# Side-chain replacements in a nanobody directed at a DjlA domain protein

The target is a co-chaperone DjlA N-terminal domain-containing protein from Betaproteobacteria.

Target sequence: MMRPYPPNSAEAIARLLAMFLVTDGEMDHHEIEALEELNAYEVLGLGRKQFMDVLISYCDDISDEADEQDGTIHLIDKQRIDNLLTDVTDRSRRILACALAIDVTKSDGQISDPEMALLRYMMDSWEITLEDIENEFVRQ

Starting nanobody, numbered sequentially along the chain: QVQLVESGGGLVQPGGRLRLSCAASGFTSTPFLMQWYRQSPGTERELVAAIVIGDGYTDYGDSVKGRFTISRDNAKTTVYLEMNSLKPEDTATYYCSAVSDDIMYWGRGTQVTVSS

Structure prediction before any mutation:
């Protein structure tokens, strides 16, 4: 059972980023360091400790869900993704979330197939294009 | 084959100390997060401690904060739980958990009993 966060909150966006961190294990610690190097905490208005708490809480909130795979729990599924996407309704916050997800997943120069699929799904669901992100981010 | 093997459980007196170990093997990439959970009969499973493997960031459940310490070895394949000042309330089966590639894996658990 996922704990609630206020819509458009730093925690709601951070939880979406946590999904990306758990998707591909080889990039997880580099992705965390990339968030700090990109000033993501300042941009979100959320400290490093609070981000780590959101990440651990995401895994904990899912840990008691029923599994169909004999003792394993899949942390990513479409219903969960859809529910988390409803927590961010403001278009500028959606663009920010997409931009941060791109930066985190590209931190070592490669995006895994699962990460790319998740990113594309998120952008498609919110009707946000790479052009939208470039226009918003480049101007800054 | 992914495997998580807990060890170090046992019977201990109140105020005593134990060290649990969890050895991870069979992962294609280093787990992102490793955790200790515990469960007593008739209760829900409770997060005890967590460590983000690459970063070393740690967090603890409120009931164990200050008494328990999670750590990892240099190879990042084994995590430990140092349990100090043990109380009867700490009696539970302790499970190791690891997150890798969007899957949460569980060990079989090790029993810790703190006799009053």
């Amino acid at each position: 059972m996922m704990r609630p966060y206020p819509p458009n909150s730093a925690e709601a966006i951070a939880r979406l980023l946590a999904m990306f961190l758990v998707t591909d294990g080889e990039m997880d610690h580099h992705e965390i360091e990339a968030l700090e190097e990109l000033n993501a905490y300042e941009v979100l208005g959320l400290g490093r400790k609070q981000f780590m708490d959101v990440l651990i809480s995401y895994c904990d909130d899912i840990s008691d869900e029923a599994d169909e795979q004999d003792g394993t729990i899949h942390l990513i599924d479409k219903q969960r993704i859809d529910n988390l996407l409803t927590d961010v309704t403001d278009r500028s916050r959606r663009i920010l979330a997409c931009a941060l997800a791109i930066d985190v997943t590209k931190s070592d120069g490669q995006i895994s197939d699962p990460e790319m699929a998740l990113l594309r799904y998120m952008m498609d669901s919110w009707e946000i294009t790479l052009e939208d992100i470039e226009n918003e981010f480049v101007r800054q | 084959q992914v495997q998580l093997v807990e060890s170090g459980g046992g019977l201990v007196q109140p105020g005593g100390r134990l060290r649990l170990s969890c050895a991870a093997s069979g992962f294609t990439s280093t787990p992102f997060l490793m955790q200790w959970y515990r469960q007593s009969p008739g209760t829900e499973r409770e997060l005890v401690a967590a460590i983000v493997i690459g970063d070393g960031y740690t967090d603890y459940g409120d009931s164990v904060k200050g008494r328990f310490t999670i750590s990892r070895d240099n190879a990042k394949t084994t995590v430990y739980l140092e349990m100090n000042s043990l109380k009867p309330e700490d009696t539970a089966t302790y499970y190791c958990s690891a997150v890798s590639d969007d899957i949460m894996y569980w060990g079989r658990g090790t029993q810790v009993t703190v006799s009053s």

All structures and outcomes below are model-based predictions, untested by experiment.

(1) On this prediction, S29M + D55R + Y57T would make binding much weaker than in the starting design, which is the reference until a mutant improves on it. Originally, binder Ser29 rests against target Glu26. In CDR2, Asp55 forms a salt bridge with target Arg48, while Tyr57 lies on target Lys49, Met52 and Ile56 and hydrogen-bonds to Asp53. The mutant cannot be placed reliably. Charge reversal and loss of the ring are both plausible causes.

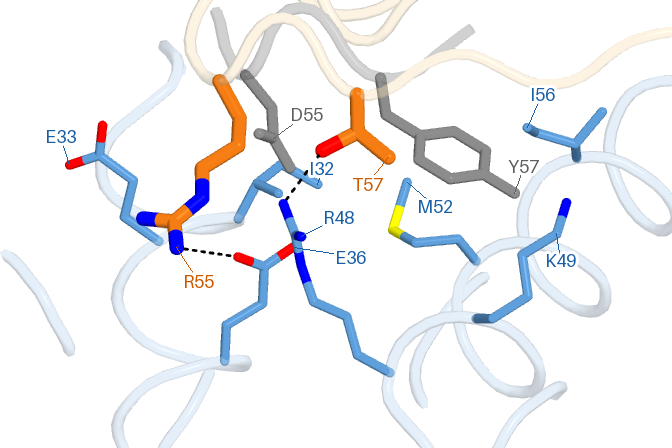
D55R + Y57T near target Arg48, Lys49, Met52 and Ile56, with old side chains gray, new ones orange and target residues blue. The close-ups each come from a single predicted structure, whose polar contacts are dashed; only those that persist from model to model count as bonds in the text.

(2) The Y57D mutant probably binds the target worse than the reference. The aspartate pairs with target Arg48, and binder Arg45 gains a hydrogen bond to the backbone of target Ser63, but the tyrosine's contacts disappear. A salt bridge seems a poor substitute for a ring covering this largely nonpolar patch of helix.

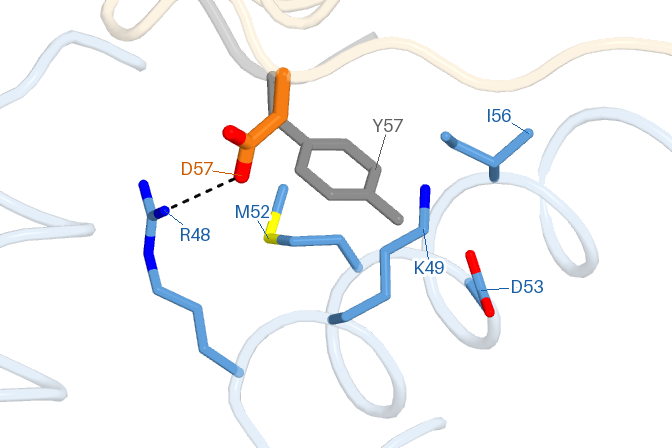
Y57D with target Arg48, Lys49, Met52, Asp53 and Ile56.

(3) In this model, S29H appears to leave the binder no better or worse at binding the target. The CDR1 histidine still touches target Glu26, and also meets Gly25 and hydrogen-bonds to its backbone. These additions may only repay the cost of displacing water from the loop. The reference is unchanged.

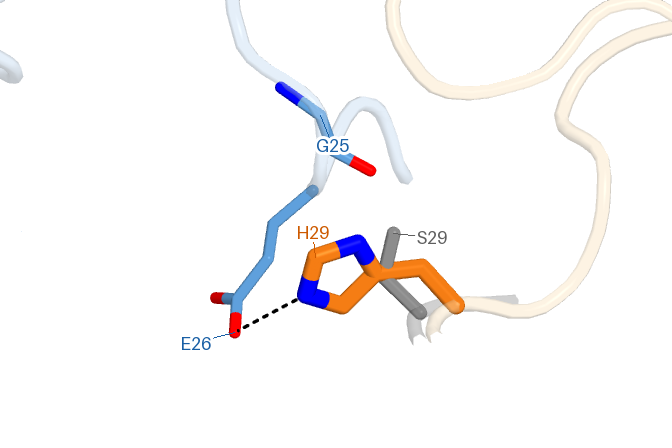
S29H beside target Gly25 and Glu26.

(4) Following D55F + Y57V + D101F, the binder is expected to bind far less tightly. No dependable pose emerges. The replacements remove the acid paired with target Arg48, the ring at binder position 57, and the CDR3 aspartate that hydrogen-bonds to the backbone of target Gly25. Their separate costs are unknown.

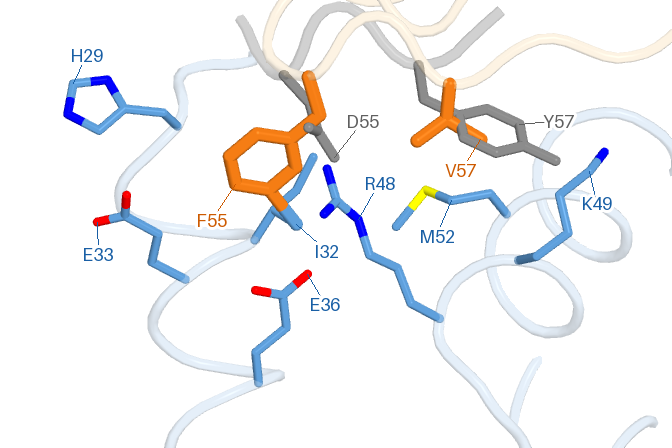
D55F + Y57V near target Ile32, Arg48, Lys49 and Met52.

(5) The binder bearing F32Y + D101S + I103M is predicted to hold the target less well than the reference. Binder Phe32 sits among target Leu21, Val22, Ile32 and Leu55, whereas the tyrosine lies against Met27, perhaps because its hydroxyl suits that hydrophobic site poorly. Binder Ser101 still bonds to target Gly25, but Met103 loses target His74, and binder Asp102 loses its backbone hydrogen bond to target Val22. No single replacement can be blamed.

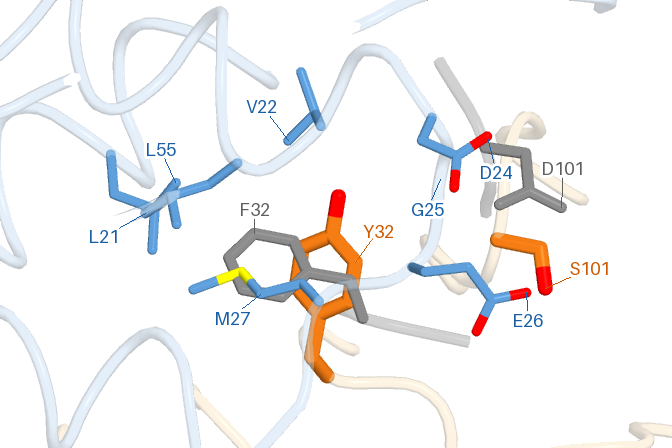
F32Y + D101S with target Leu21, Val22, Gly25, Met27 and Leu55.

(6) In short, T30D + L33D + Y57L likely gives much worse binding. In the reference, binder Thr30 only grazes target Gly25, and Leu33 touches target Cys59. The model finds no convincing placement for the mutant. A charge at the formerly nonpolar position 33 could be costly, as could the missing ring at 57.

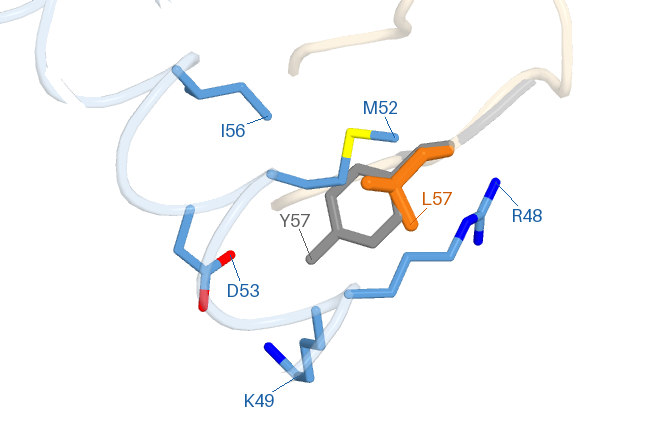
Y57L, overlaid on the reference pose, with target Lys49, Met52, Asp53 and Ile56.

(7) On this prediction, Y57F would leave binding about the same. Phenylalanine preserves the packing against target Lys49, Met52 and Ile56 while giving up the hydrogen bond to Asp53. Taken with Y57D, this suggests that the ring matters and the hydroxyl is dispensable. The reference keeps its tyrosine.

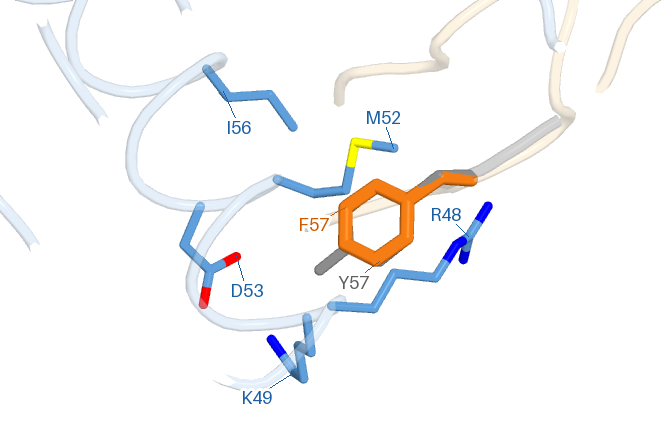
Y57F against target Lys49, Met52, Asp53 and Ile56.

(8) The S29Y + D101G + I103T mutant probably binds about as well as the reference, and is not retained. Binder Tyr29 covers target Gly25 and Glu26, Gly101 loses the hydrogen bond to target Gly25, and Thr103 keeps target Thr72 but releases His74. The original side chains appear nonessential, although gains and losses could be cancelling.

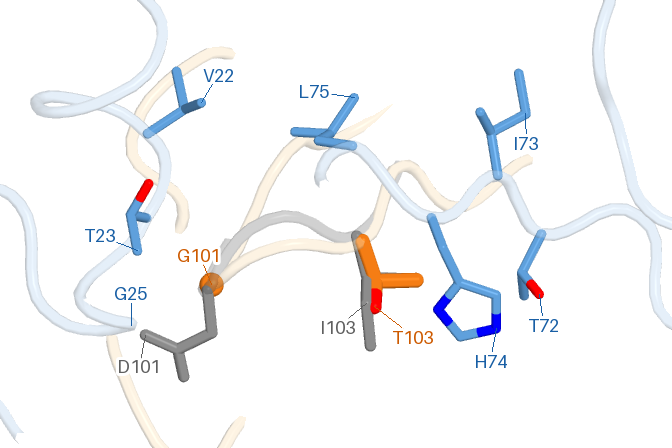
D101G + I103T near target Gly25, Thr72 and His74.

(9) In this model, S29H + L33M + I103T appears to make the binder better at binding, and the mutant becomes the reference. Where binder Leu33 reaches only target Cys59, the longer, flexible methionine extends to Leu55 and Ile56 as well. Binder Val99 also gains contact with target Cys59, while His29 and Thr103 behave as in mutants 3 and 8. Since those mutants are neutral, fuller packing by Met33 is an attractive explanation, but that replacement is not tested alone.

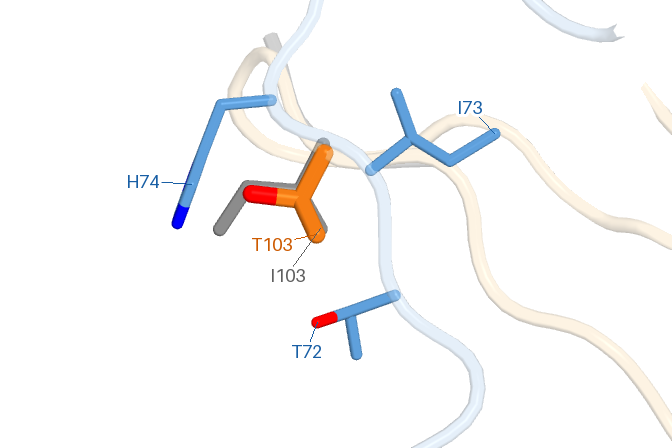
I103T beside target Thr72, Ile73 and His74.

(10) Following S100N, the binder is expected to bind about as tightly as the reference. Serine and asparagine alike only brush target Gly25, so this CDR3 side chain seems to contribute little. The serine stays.

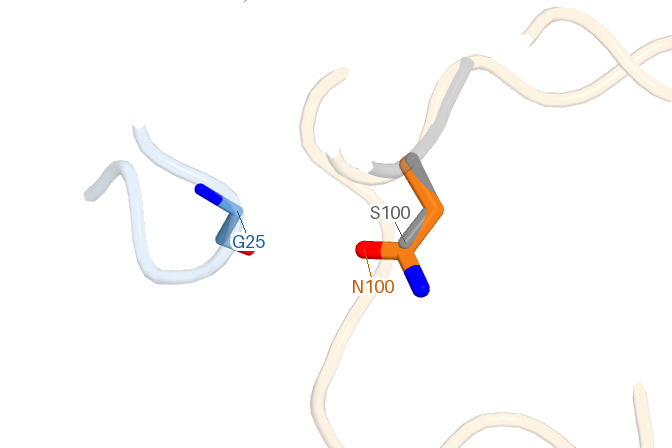
S100N near target Gly25.

(11) The binder bearing V99R + S100I + D102Q is predicted to hold the target far less well than the reference. Before the change, binder Val99 nestles against target Cys59 and Leu75, and Asp102 makes backbone-to-backbone hydrogen bonds with target Val22 and Leu75. Afterwards the pose is uncertain. A long, charged arginine may not fit the valine's nonpolar site, though the other replacements could also disturb the loop.

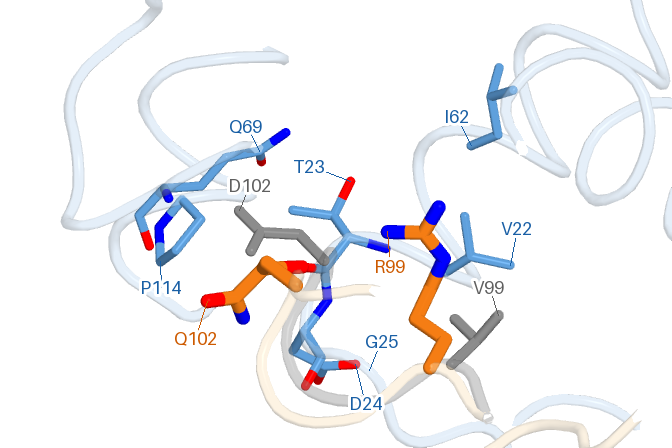
V99R + D102Q with target Val22, Thr23, Asp24 and Gly25.

(12) In short, D102G likely gives better binding, and it is carried forward. Glycine makes the same backbone hydrogen bonds with target Val22 and Leu75, so the contacts do not explain the gain. It may ease the loop's conformation, or spare the binder an unpaired charge against an acidic target.

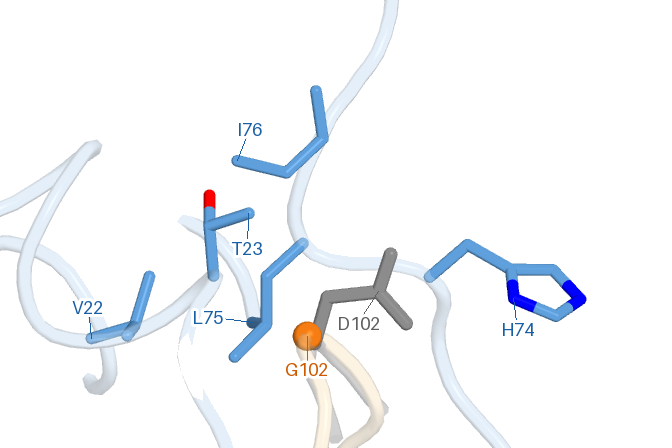
D102G with target Val22, Leu75 and Ile76.

(13) On this prediction, F32L + G54N + Y57F would make binding stronger, and the mutant becomes the reference. Binder Leu32 keeps the hydrophobic contacts with target Leu21, Val22 and Leu55 and adds Asp28. Binder Asn54 rests on the target's His29, which glycine scarcely reaches, while Phe57 packs as in mutant 7. Binder Met104 loses its packing against target Cys59 and Ile73. Because Y57F alone is neutral, the gain may arise at position 32, position 54 or both.

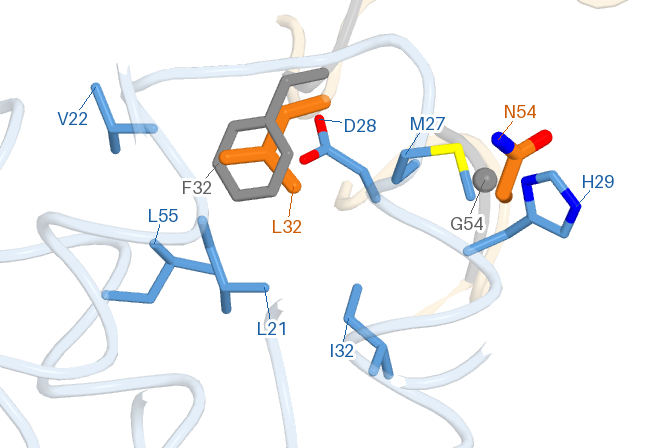
F32L + G54N with target Leu21, Val22, Asp28, His29 and Leu55.

(14) The M33Y + N54D + F57R mutant probably binds far worse than the reference. It has no trustworthy pose, so only the earlier contacts offer clues. Tyrosine may be too bulky where binder Met33 meets target Leu55 and Ile56, Asp54 would bring a like charge near target Asp28, and Arg57 would put a positive charge in place of the ring beside target Lys49.

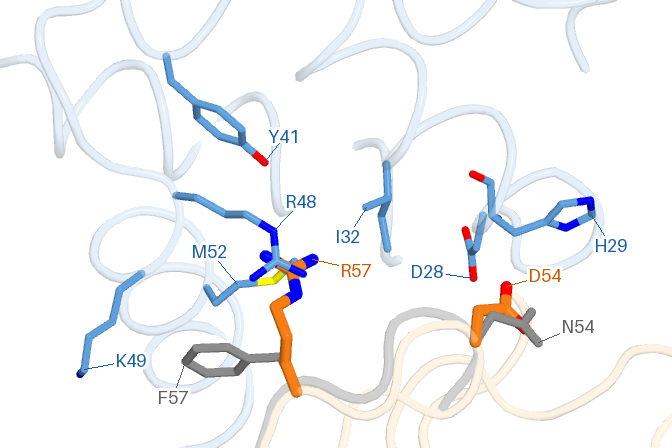
N54D + F57R, overlaid on the reference pose, with target Asp28, His29, Arg48 and Lys49.

(15) In this model, S100G + G102R + Y105H appears to leave the binder worse at binding. Binder Arg102 touches target Pro114 and forfeits the backbone bonds to Val22 and Leu75. Binder His105 loses the tyrosine's contact with target Thr72, and position 100 has no stable partner in either form. Disrupted backbone pairing is a reasonable explanation, though it is not isolated.

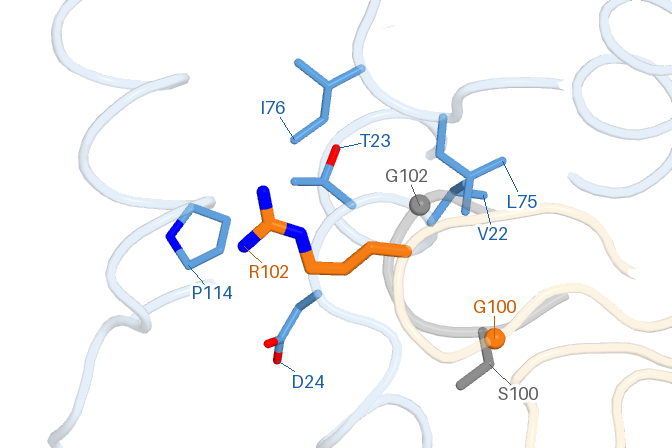
S100G + G102R near target Val22, Leu75 and Pro114.

(16) Following L32N, the binder is expected to bind less tightly. Asparagine hydrogen-bonds to the backbone of target Leu21 and touches Met27, but abandons the leucine's packing against Leu21, Val22, Asp28 and Leu55. Binder Asn54 also leaves target His29. As leucine and asparagine are similar in size, the loss points to a need for nonpolar character here.

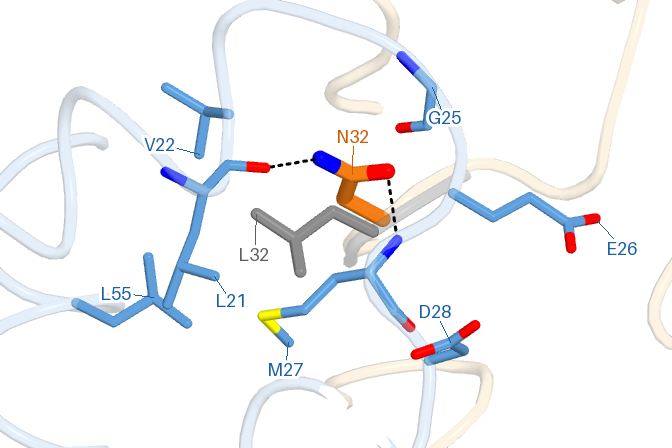
L32N among target Leu21, Val22, Met27, Asp28 and Leu55.

(17) The binder bearing L32T + V52L + D55G is predicted to hold the target far less well than the reference. It adopts a different pose, with Thr32 on target Phe137 and Leu52, formerly a valine with only marginal contacts, on target Ile102 and Leu130. Binder Gly55 hardly engages the target. Losing both the hydrophobic packing at position 32 and the salt bridge to target Arg48 may release the original site.

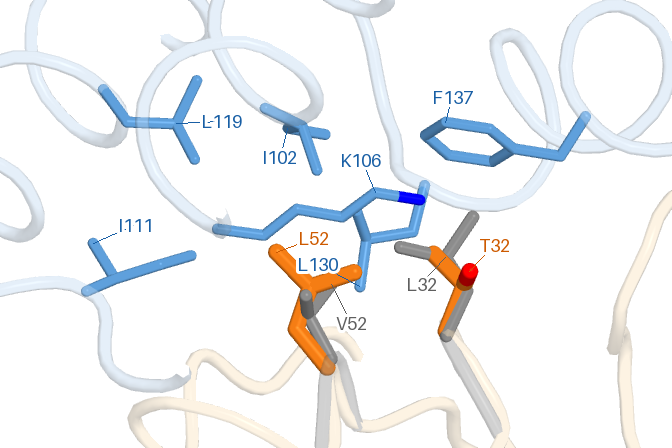
L32T + V52L, with the reference overlaid on the mutant's pose, near target Ile102, Leu130 and Phe137.

The best design overall is mutant 13, which carries S29H + F32L + L33M + G54N + Y57F + D102G + I103T. It is predicted to bind far better than the starting design, and its interface is modelled with confidence.

Final sequence: QVQLVESGGGLVQPGGRLRLSCAASGFTHTPLMMQWYRQSPGTERELVAAIVINDGFTDYGDSVKGRFTISRDNAKTTVYLEMNSLKPEDTATYYCSAVSDGTMYWGRGTQVTVSS

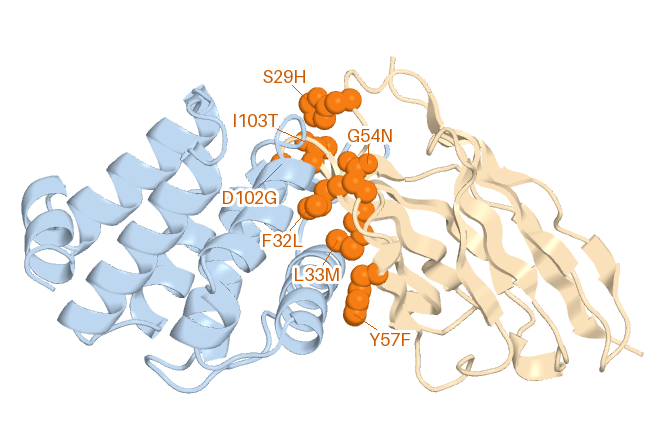
The final complex, with the target pale blue, the binder pale orange and side chains that differ from the start as orange spheres.

The predictions favor a binder that covers the nonpolar faces of the target's helices. This means an aromatic ring at position 57 over target Lys49, Met52 and Ile56, and leucine or phenylalanine at 32 against target Leu21, Val22 and Leu55. Nonpolar residues also suit 33 and 99, here methionine and valine. Binder Asp55 pairs with target Arg48 and seems worth keeping, although it is only ever replaced alongside other residues.

In CDR3, the predictions favor backbone pairing with target Val22, Ile73 and Leu75 through binder positions 102 and 104, with glycine preferred at 102. Binder positions 29, 100, 101 and 103 tolerate some variety, and the framework contacts of Tyr37, Arg45, Leu47 and Trp106 remain unprobed. The modelled outcomes argue against polar residues at 32 and nonaromatic ones at 57, and, less directly, against new charges at 33 or 99 and long side chains at 102.